Designing a minibinder against a DUF1858 domain-containing protein

The target is a DUF1858 domain-containing protein, with the sequence: MSTVAHFSKDMTVEQAFKTHAGARRVFARFHLGGCSNCAISETETIEQVSEGYGIPLGLLMDDLEKLFEQPSLDVGDVVKLPDEIRTKIPQLATVPEFGRVTDFAAGAYTVEFGDVRLQGLAEDFIKVDPATVPA

Starting binder: QDFENYSIAIYIFRDDRVYFLGVDKNDNEEYEPIDFKDKGLARVFILFRTKDGELNVLPLRLYGNYKQIRKIIMKIIKEIRKLQ

Predicted complex (target, then binder):
Amino acid sequence: MSTVAHFSKDMTVEQAFKTHAGARRVFARFHLGGCSNCAISETETIEQVSEGYGIPLGLLMDDLEKLFEQPSLDVGDVVKLPDEIRTKIPQLATVPEFGRVTDFAAGAYTVEFGDVRLQGLAEDFIKVDPATVPA
Amino acid sequence: QDFENYSIAIYIFRDDRVYFLGVDKNDNEEYEPIDFKDKGLARVFILFRTKDGELNVLPLRLYGNYKQIRKIIMKIIKEIRKLQ
């Protein structure tokens, strides 16, 4: 199967943001603890960011392309967490099984599972048909 | 109960294993020995309560060996403290 790549290593960070809003969160996840100025590097290419932060280019490009492989989420959608996350993080074992997308801003979704707040990309959640959720 | 023992709880998923790192209100750490020396991708979940009492979960993808990943996590903890 032929697939069209949406990103290239020669794109600037600014061009990546215009290609998909979720690219901001992808970069932030690799830099969250090590880069307070990721937005200031918008004129650098993806390859330059990879080299500057010591992130393998292939990993960064793969995560960016995954943005186009995920189903879209909308505010109000019902989601659940992957079972392995639920079962292996004790604090999550007692939260409601289903959550709702409450916001989308700066390339990231906010999802609420009762009193628990998660922020992430669509790939962090499993979209659920609302008709299958108990009343 | 666990919120009284740890102000921040960190779960690190790497190579089909899950590691725990707890940080209390005085920045004392409690953990099992974590010893992945080669570089690789880890899924990291940082759990903390904000001032409003809500539990927040921050999922991350971090690349490195344990020392590199822990260094990034500790920088993120400094930012989280501002929300507590």
């Amino acid at each position: 199967m032929s697939t069209v790549a949406h990103f290239s290593k020669d794109m600037t960070v600014e061009q990546a943001f215009k290609t998909h809003a979720g690219a901001r969160r992808v970069f932030a996840r690799f830099h969250l603890g090590g880069c307070s100025n990721c937005a200031i590097s918008e004129t650098e290419t993806i390859e330059q960011v990879s080299e500057g932060y010591g992130i393998p280019l292939g990993l960064l490009m793969d995560d960016l392309e995954k943005l186009f492989e995920q189903p879209s989420l909308d505010v109000g959608d019902v989601v659940k967490l992957p079972d392995e996350i639920r079962t292996k993080i004790p604090q999550l074992a007692t939260v409601p099984e289903f959550g709702r997308v409450t916001d989308f801003a700066a390339g990231a979704y906010t999802v609420e599972f009762g009193d628990v707040r998660l922020q992430g990309l669509a790939e962090d959640f499993i979209k659920v048909d609302p008709a299958t959720v108990p009343a | 109960q666990d919120f009284e023992n740890y102000s921040i709880a960190i779960y690190i998923f790497r190579d089909d294993r899950v590691y725990f790192l707890g940080v209390d209100k005085n920045d004392n750490e409690e953990y099992e020995p974590i010893d992945f020396k080669d570089k690789g991708l880890a899924r990291v979940f940082i759990l903390f309560r904000t001032k409003d009492g809500e539990l927040n979960v921050l999922p991350l993808r971090l690349y490195g060996n344990y020392k590199q990943i822990r260094k990034i996590i500790m920088k993120i903890i400094k930012e989280i403290r501002k929300l507590q």

All structures and binding changes here are computational predictions, not experimental observations.

1. Phe13Tyr with Ile76Lys makes the binder bind worse, by prediction, than the starting design, our first template. Binder Phe13 lies against target Ile85, Lys88 and Ile89; tyrosine hydrogen-bonds to the Lys88 backbone but leaves both isoleucines. In the binder's helix, Lys76 gives up the contact with target Leu32. Either loss of nonpolar contact could be responsible.

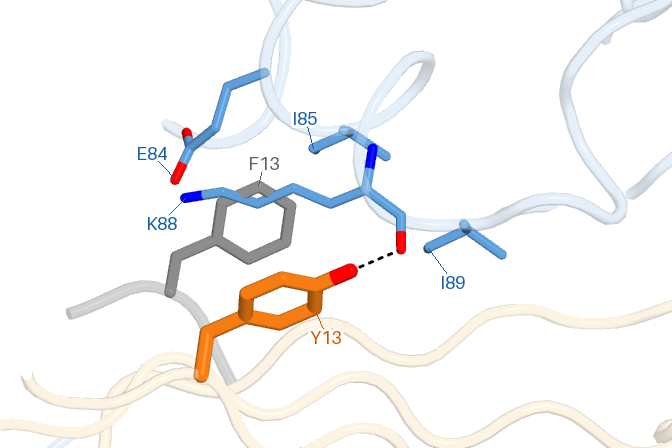
Phe13Tyr beside target Ile85, Lys88 and Ile89, with the old side chain gray, the new one orange and target residues blue. In every panel, a dashed line is a polar contact in that particular model; only those that persist from model to model count as bonds in the text.

2. Let's talk about Ala9Tyr, Leu47Ser and Leu62Tyr. Together they hurt predicted binding badly. In the template, Leu47 meets target Ile89 and Gln91, while Ala9 and Leu62 only graze target Gln91 and Arg29, respectively. The mutant cannot be placed reliably, so lost packing and crowding by the new rings are only possibilities.

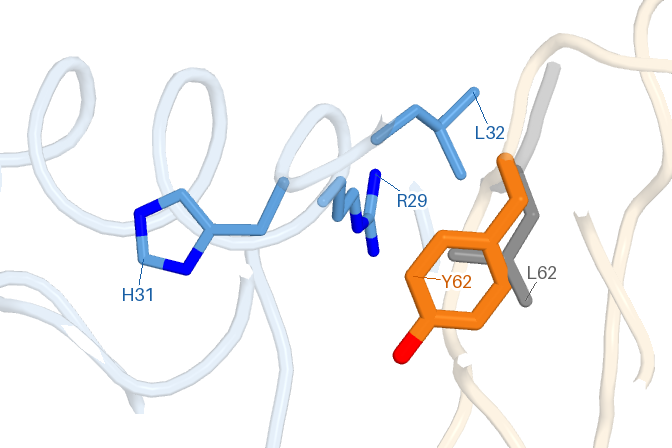
Leu62Tyr near target Arg29, His31 and Leu32.

3. Versus the template, Tyr11Thr with Phe13Tyr is predicted to bind far worse. Binder Tyr11 covers target Ile89, Pro90 and Gln91 and hydrogen-bonds to the last. Threonine is probably too short to do the same, but no dependable complex emerges, and Phe13Tyr may share the blame.

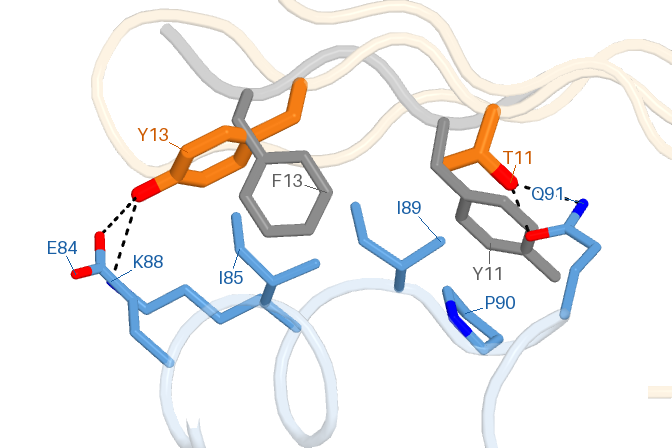
Tyr11Thr and Phe13Tyr with target Ile85, Lys88, Ile89, Pro90 and Gln91.

4. Glu54Asp with Arg61Lys leaves predicted binding about the same, and the template stays. Both mutations preserve charge: binder position 54 keeps its salt bridge to target Arg117, while position 61 keeps one to target Asp63 and adds another to Glu123, without evident benefit.

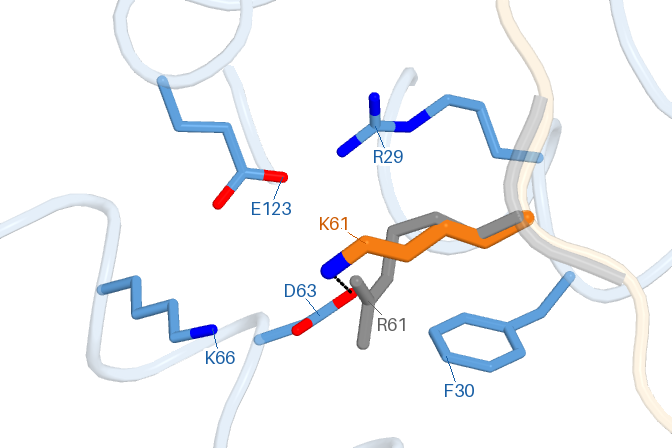
Arg61Lys among target Arg29, Asp63, Lys66 and Glu123.

5. Consider Asn56His and Arg61Leu. They greatly weaken predicted binding. Binder Leu61 still touches target Arg29 but cannot form the salt bridge to Asp63. Target Arg117 loses most of its contact with binder position 56, along with its salt bridge to binder Asp52. Lost charge pairing is a plausible cause.

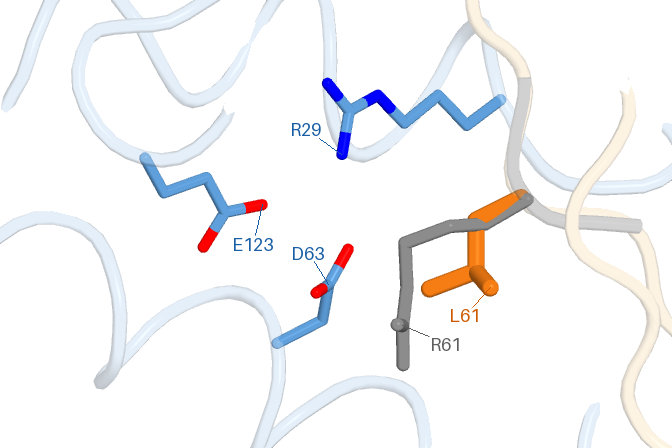
Arg61Leu near target Arg29, Asp63 and Glu123.

6. Against the template, Phe13Trp with Leu55His is expected to bind far worse. Binder Leu55 rests on target Val116 and pairs backbone to backbone with Arg117. Histidine may disturb this strand pairing, or tryptophan may be too bulky at position 13; the mutant's placement is too uncertain to say.

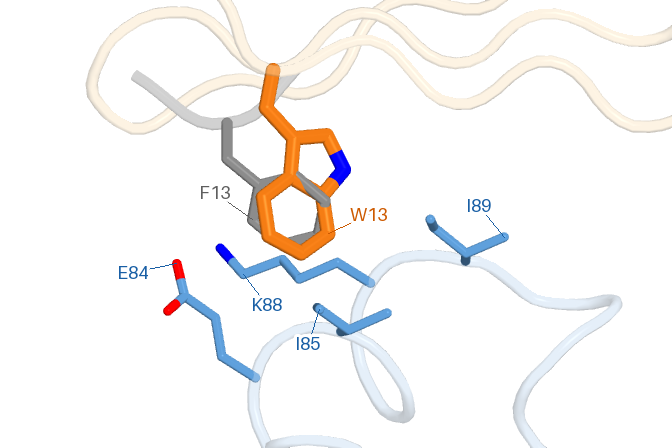
Phe13Trp beside target Glu84, Ile85, Lys88 and Ile89.

7. Val57Glu, Arg61Ala and Ile72Ala make predicted binding much worse. Binder Val57 pairs with the backbone of target Arg117 and contacts Leu118, a nonpolar neighbor ill suited to a carboxylate. Alanine at 61 cannot bridge to target Asp63, while binder Ile72 has no stable contact to lose. Without a trustworthy mutant complex, these are inferences from the template.

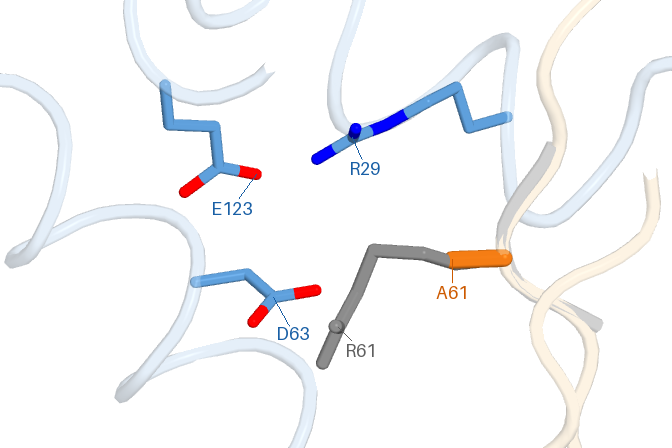
Arg61Ala, overlaid on the template's pose, with target Arg29, Asp63 and Glu123.

8. Let's talk about Phe45Trp and Gln68Glu. They help predicted binding, and this mutant becomes the template. Binder Trp45 keeps target Ile85 and Ile89 and also reaches Leu92 and Leu118, while binder Leu47 gains target Leu92. Position 68 makes no lasting contact before or after, so fuller hydrophobic packing is the likelier explanation, though neither mutation is tested alone.

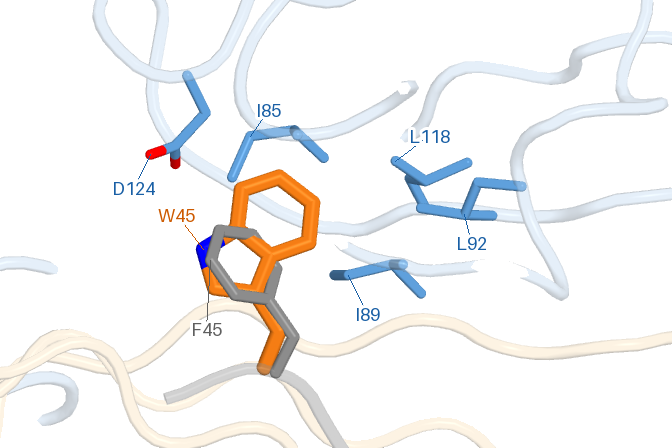
Phe45Trp among target Ile85, Ile89, Leu92 and Leu118.

9. Versus the template, Gln1Tyr with Tyr11Arg is predicted to bind far worse. Binder Tyr1 gains a backbone hydrogen bond to target Gln91. Arg11, however, retains only target Ile89 and Pro90, losing its contact and hydrogen bond with Gln91, and binder Leu47 lets go of Gln91 too. As in mutant 3, the tyrosine at 11 seems hard to replace.

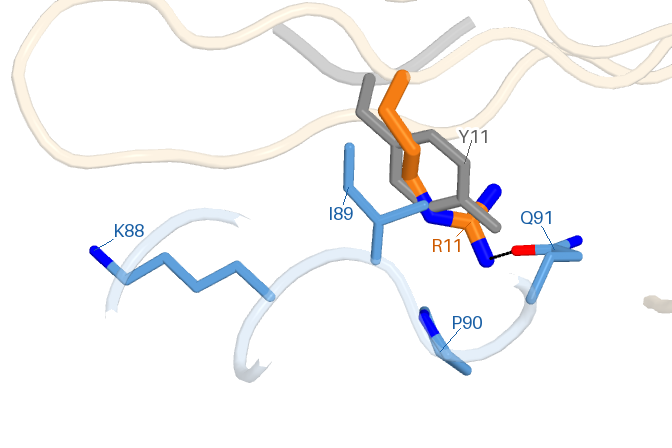
Tyr11Arg beside target Ile89, Pro90 and Gln91.

10. Arg17Lys, Leu41Glu and Arg61Asp make modelled binding far worse. Binder position 41 loses target Phe30, and position 61 trades its salt bridge with target Asp63 for one with Arg25, landing near the like-charged Glu123. The whole binder shifts, suggesting that the new acids suit the original arrangement poorly. Position 17 has no steady contact either way.

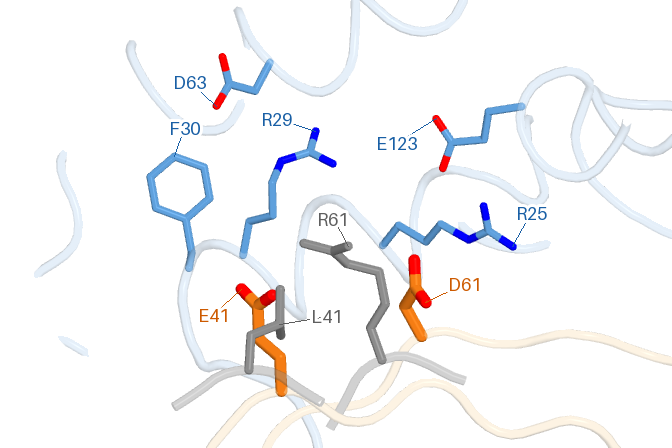
Arg61Asp and Leu41Glu with target Arg25, Arg29, Phe30, Asp63 and Glu123.

11. Consider Trp45Phe, Glu54Arg and Pro59Ile. They improve predicted binding, and all three enter the template. Binder Ile59 has the amide hydrogen that proline lacks, and it forms a backbone hydrogen bond with target Gln119, extending the strand pairing. Binder Arg54 gives up the salt bridge to target Arg117, now a like-charged neighbor, but bridges to Glu112 and hydrogen-bonds to the Asp115 backbone. These gains apparently outweigh any cost of restoring Phe45, which does not reach target Leu92 or Leu118.

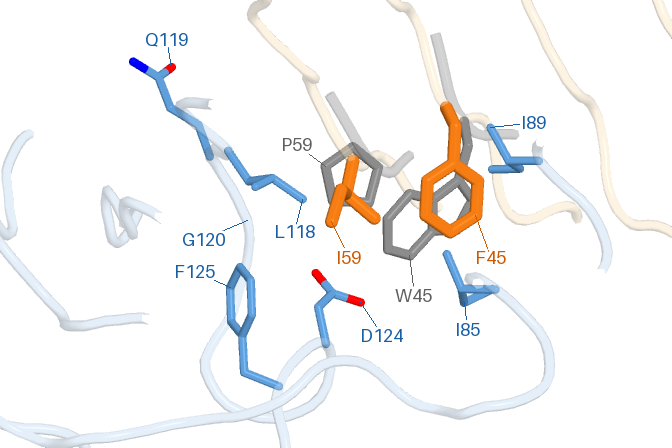
Pro59Ile and Trp45Phe with target Ile85, Ile89, Leu118, Gln119 and Asp124.

12. Compared with the template, Phe45Val with Arg54Tyr is expected to bind worse. The smaller Val45 keeps target Ile89 but loses Ile85. Tyr54 still lies along target Asp115 and Arg117, without the Glu112 salt bridge or the hydrogen bond to Asp115. New contacts from binder Arg43 to target Glu84 and Ile85 evidently do not compensate.

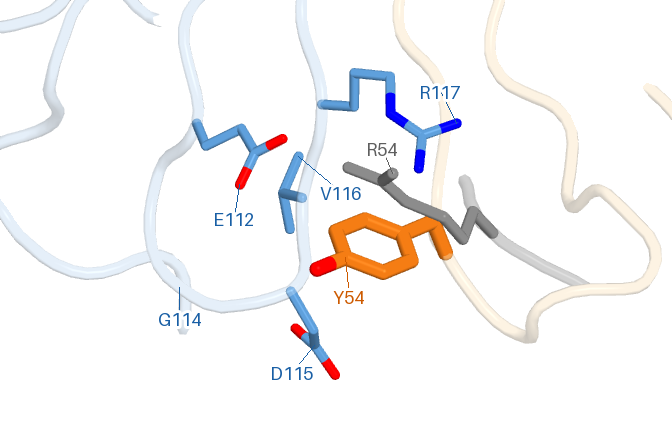
Arg54Tyr near target Glu112, Asp115 and Arg117.

13. Leu55Arg with Val57Lys makes predicted binding far worse. No reliable bound arrangement is found. Both binder positions pair with the target's strand, and long cations presumably make poor partners for target Val116 and Leu118, especially beside Arg117.

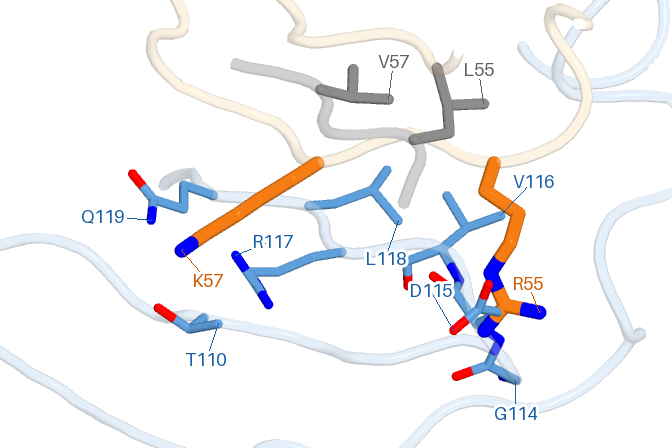
Leu55Arg and Val57Lys, overlaid on the template's pose, along target Val116, Arg117, Leu118 and Gln119.

14. Let's talk about Ala9Ser, Arg43Glu and Arg54Glu. They hurt predicted binding. Binder Ser9 gains a hydrogen bond to target Gln91, and Glu54 recovers the salt bridge to target Arg117 but loses Glu112 and Asp115. Binder Glu43 sits near the like-charged target Asp124. Either charge reversal could contribute.

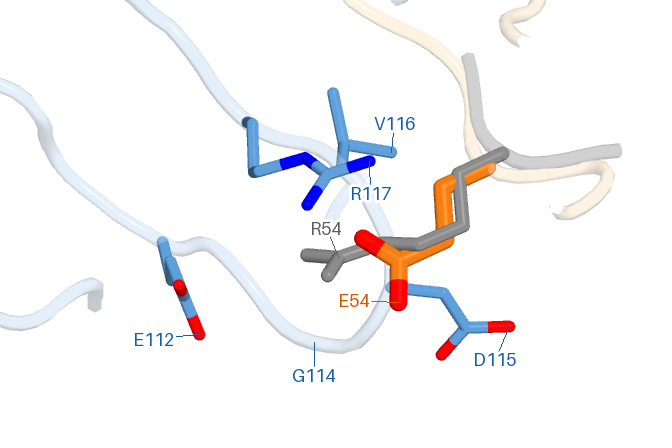
Arg54Glu near target Glu112, Asp115 and Arg117.

15. Versus the template, the mutant with Arg54Asn, Asn56Gln and Leu62Ala is predicted to bind about equally well, and is not kept. Binder Asn54 merely brushes target Asp115, Gln56 touches target Arg117 without the former hydrogen bond, and Ala62 largely withdraws from target Arg29. The contacts do not explain this tolerance, which cautions against crediting Arg54 alone for mutant 11.

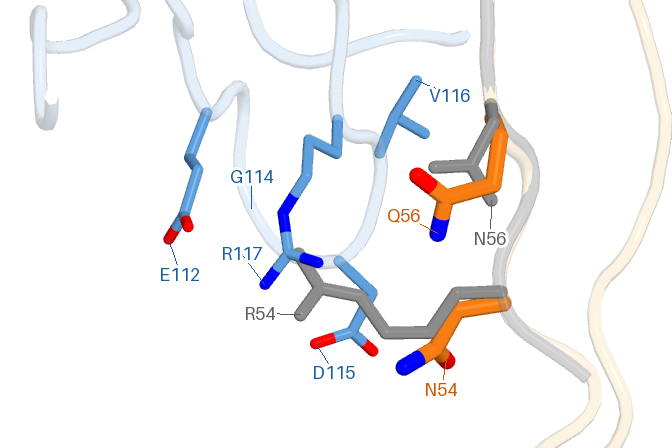
Arg54Asn and Asn56Gln with target Glu112, Asp115 and Arg117.

16. Arg43Glu with Tyr63Ala leaves computed binding about the same, so the template stands. Binder position 63 loses target Phe30, Pro56 and Leu59. Perhaps in compensation, binder Glu43 bridges to target Lys88, though still near Asp124, and binder Phe45 gains target Lys88 and Leu92.

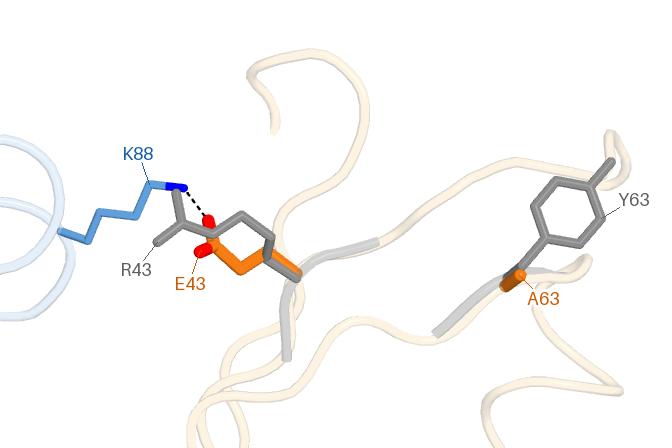
Tyr63Ala and Arg43Glu with target Lys88, the template overlaid on the mutant's pose.

17. Consider Leu62Phe, Ile72Glu and Ile77Val. They leave predicted binding essentially unchanged and are not adopted. Binder positions 62 and 72 move from target Arg29 and His31, respectively, onto Leu32, while position 77 has no persistent contact. This part of the interface appears permissive.

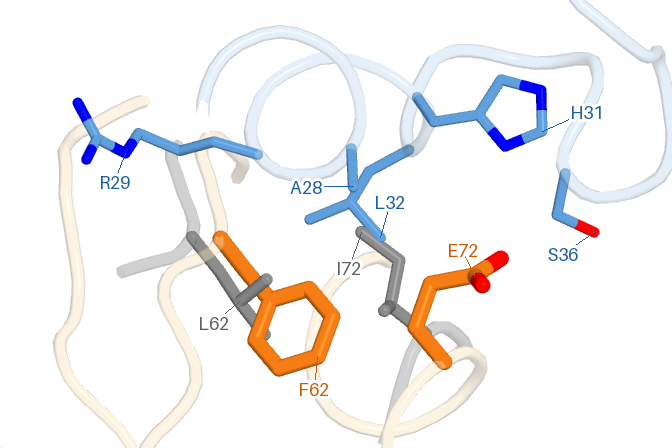
Ile72Glu and Leu62Phe near target Arg29, His31 and Leu32.

The best design is mutant 11, which differs from the start by Glu54Arg, Pro59Ile and Gln68Glu and is predicted to bind far better.

Final binder: QDFENYSIAIYIFRDDRVYFLGVDKNDNEEYEPIDFKDKGLARVFILFRTKDGRLNVLILRLYGNYKEIRKIIMKIIKEIRKLQ

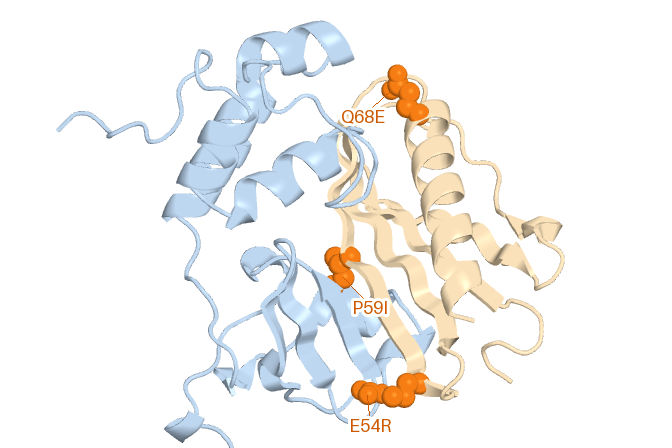
The final complex, with the target pale blue, the binder pale orange and side chains changed from the start as orange spheres.

The predictions favor a binder that grips two features of this target. One is the patch from target Ile85 to Leu92, covered by binder Tyr11, Phe13, Leu47 and an aromatic ring at 45, either phenylalanine or tryptophan. The other is the target strand from Val116 to Gln119, paired through the backbone with hydrophobic binder residues at 55 and 57, and with isoleucine in place of proline at 59.

Around these, the predictions favor a positive side chain at binder position 61, which in the final design bridges to target Glu123 and Asp124. Arginine suits binder position 54, although asparagine is tolerated, and positions 62, 63 and 72 accept substantial change. Avoid charges at 55 and 57, replacing the rings at 11 and 13, small side chains at 45 and 47, and losing the positive charge at 61. Because every mutant combines mutations, each of these preferences remains an inference.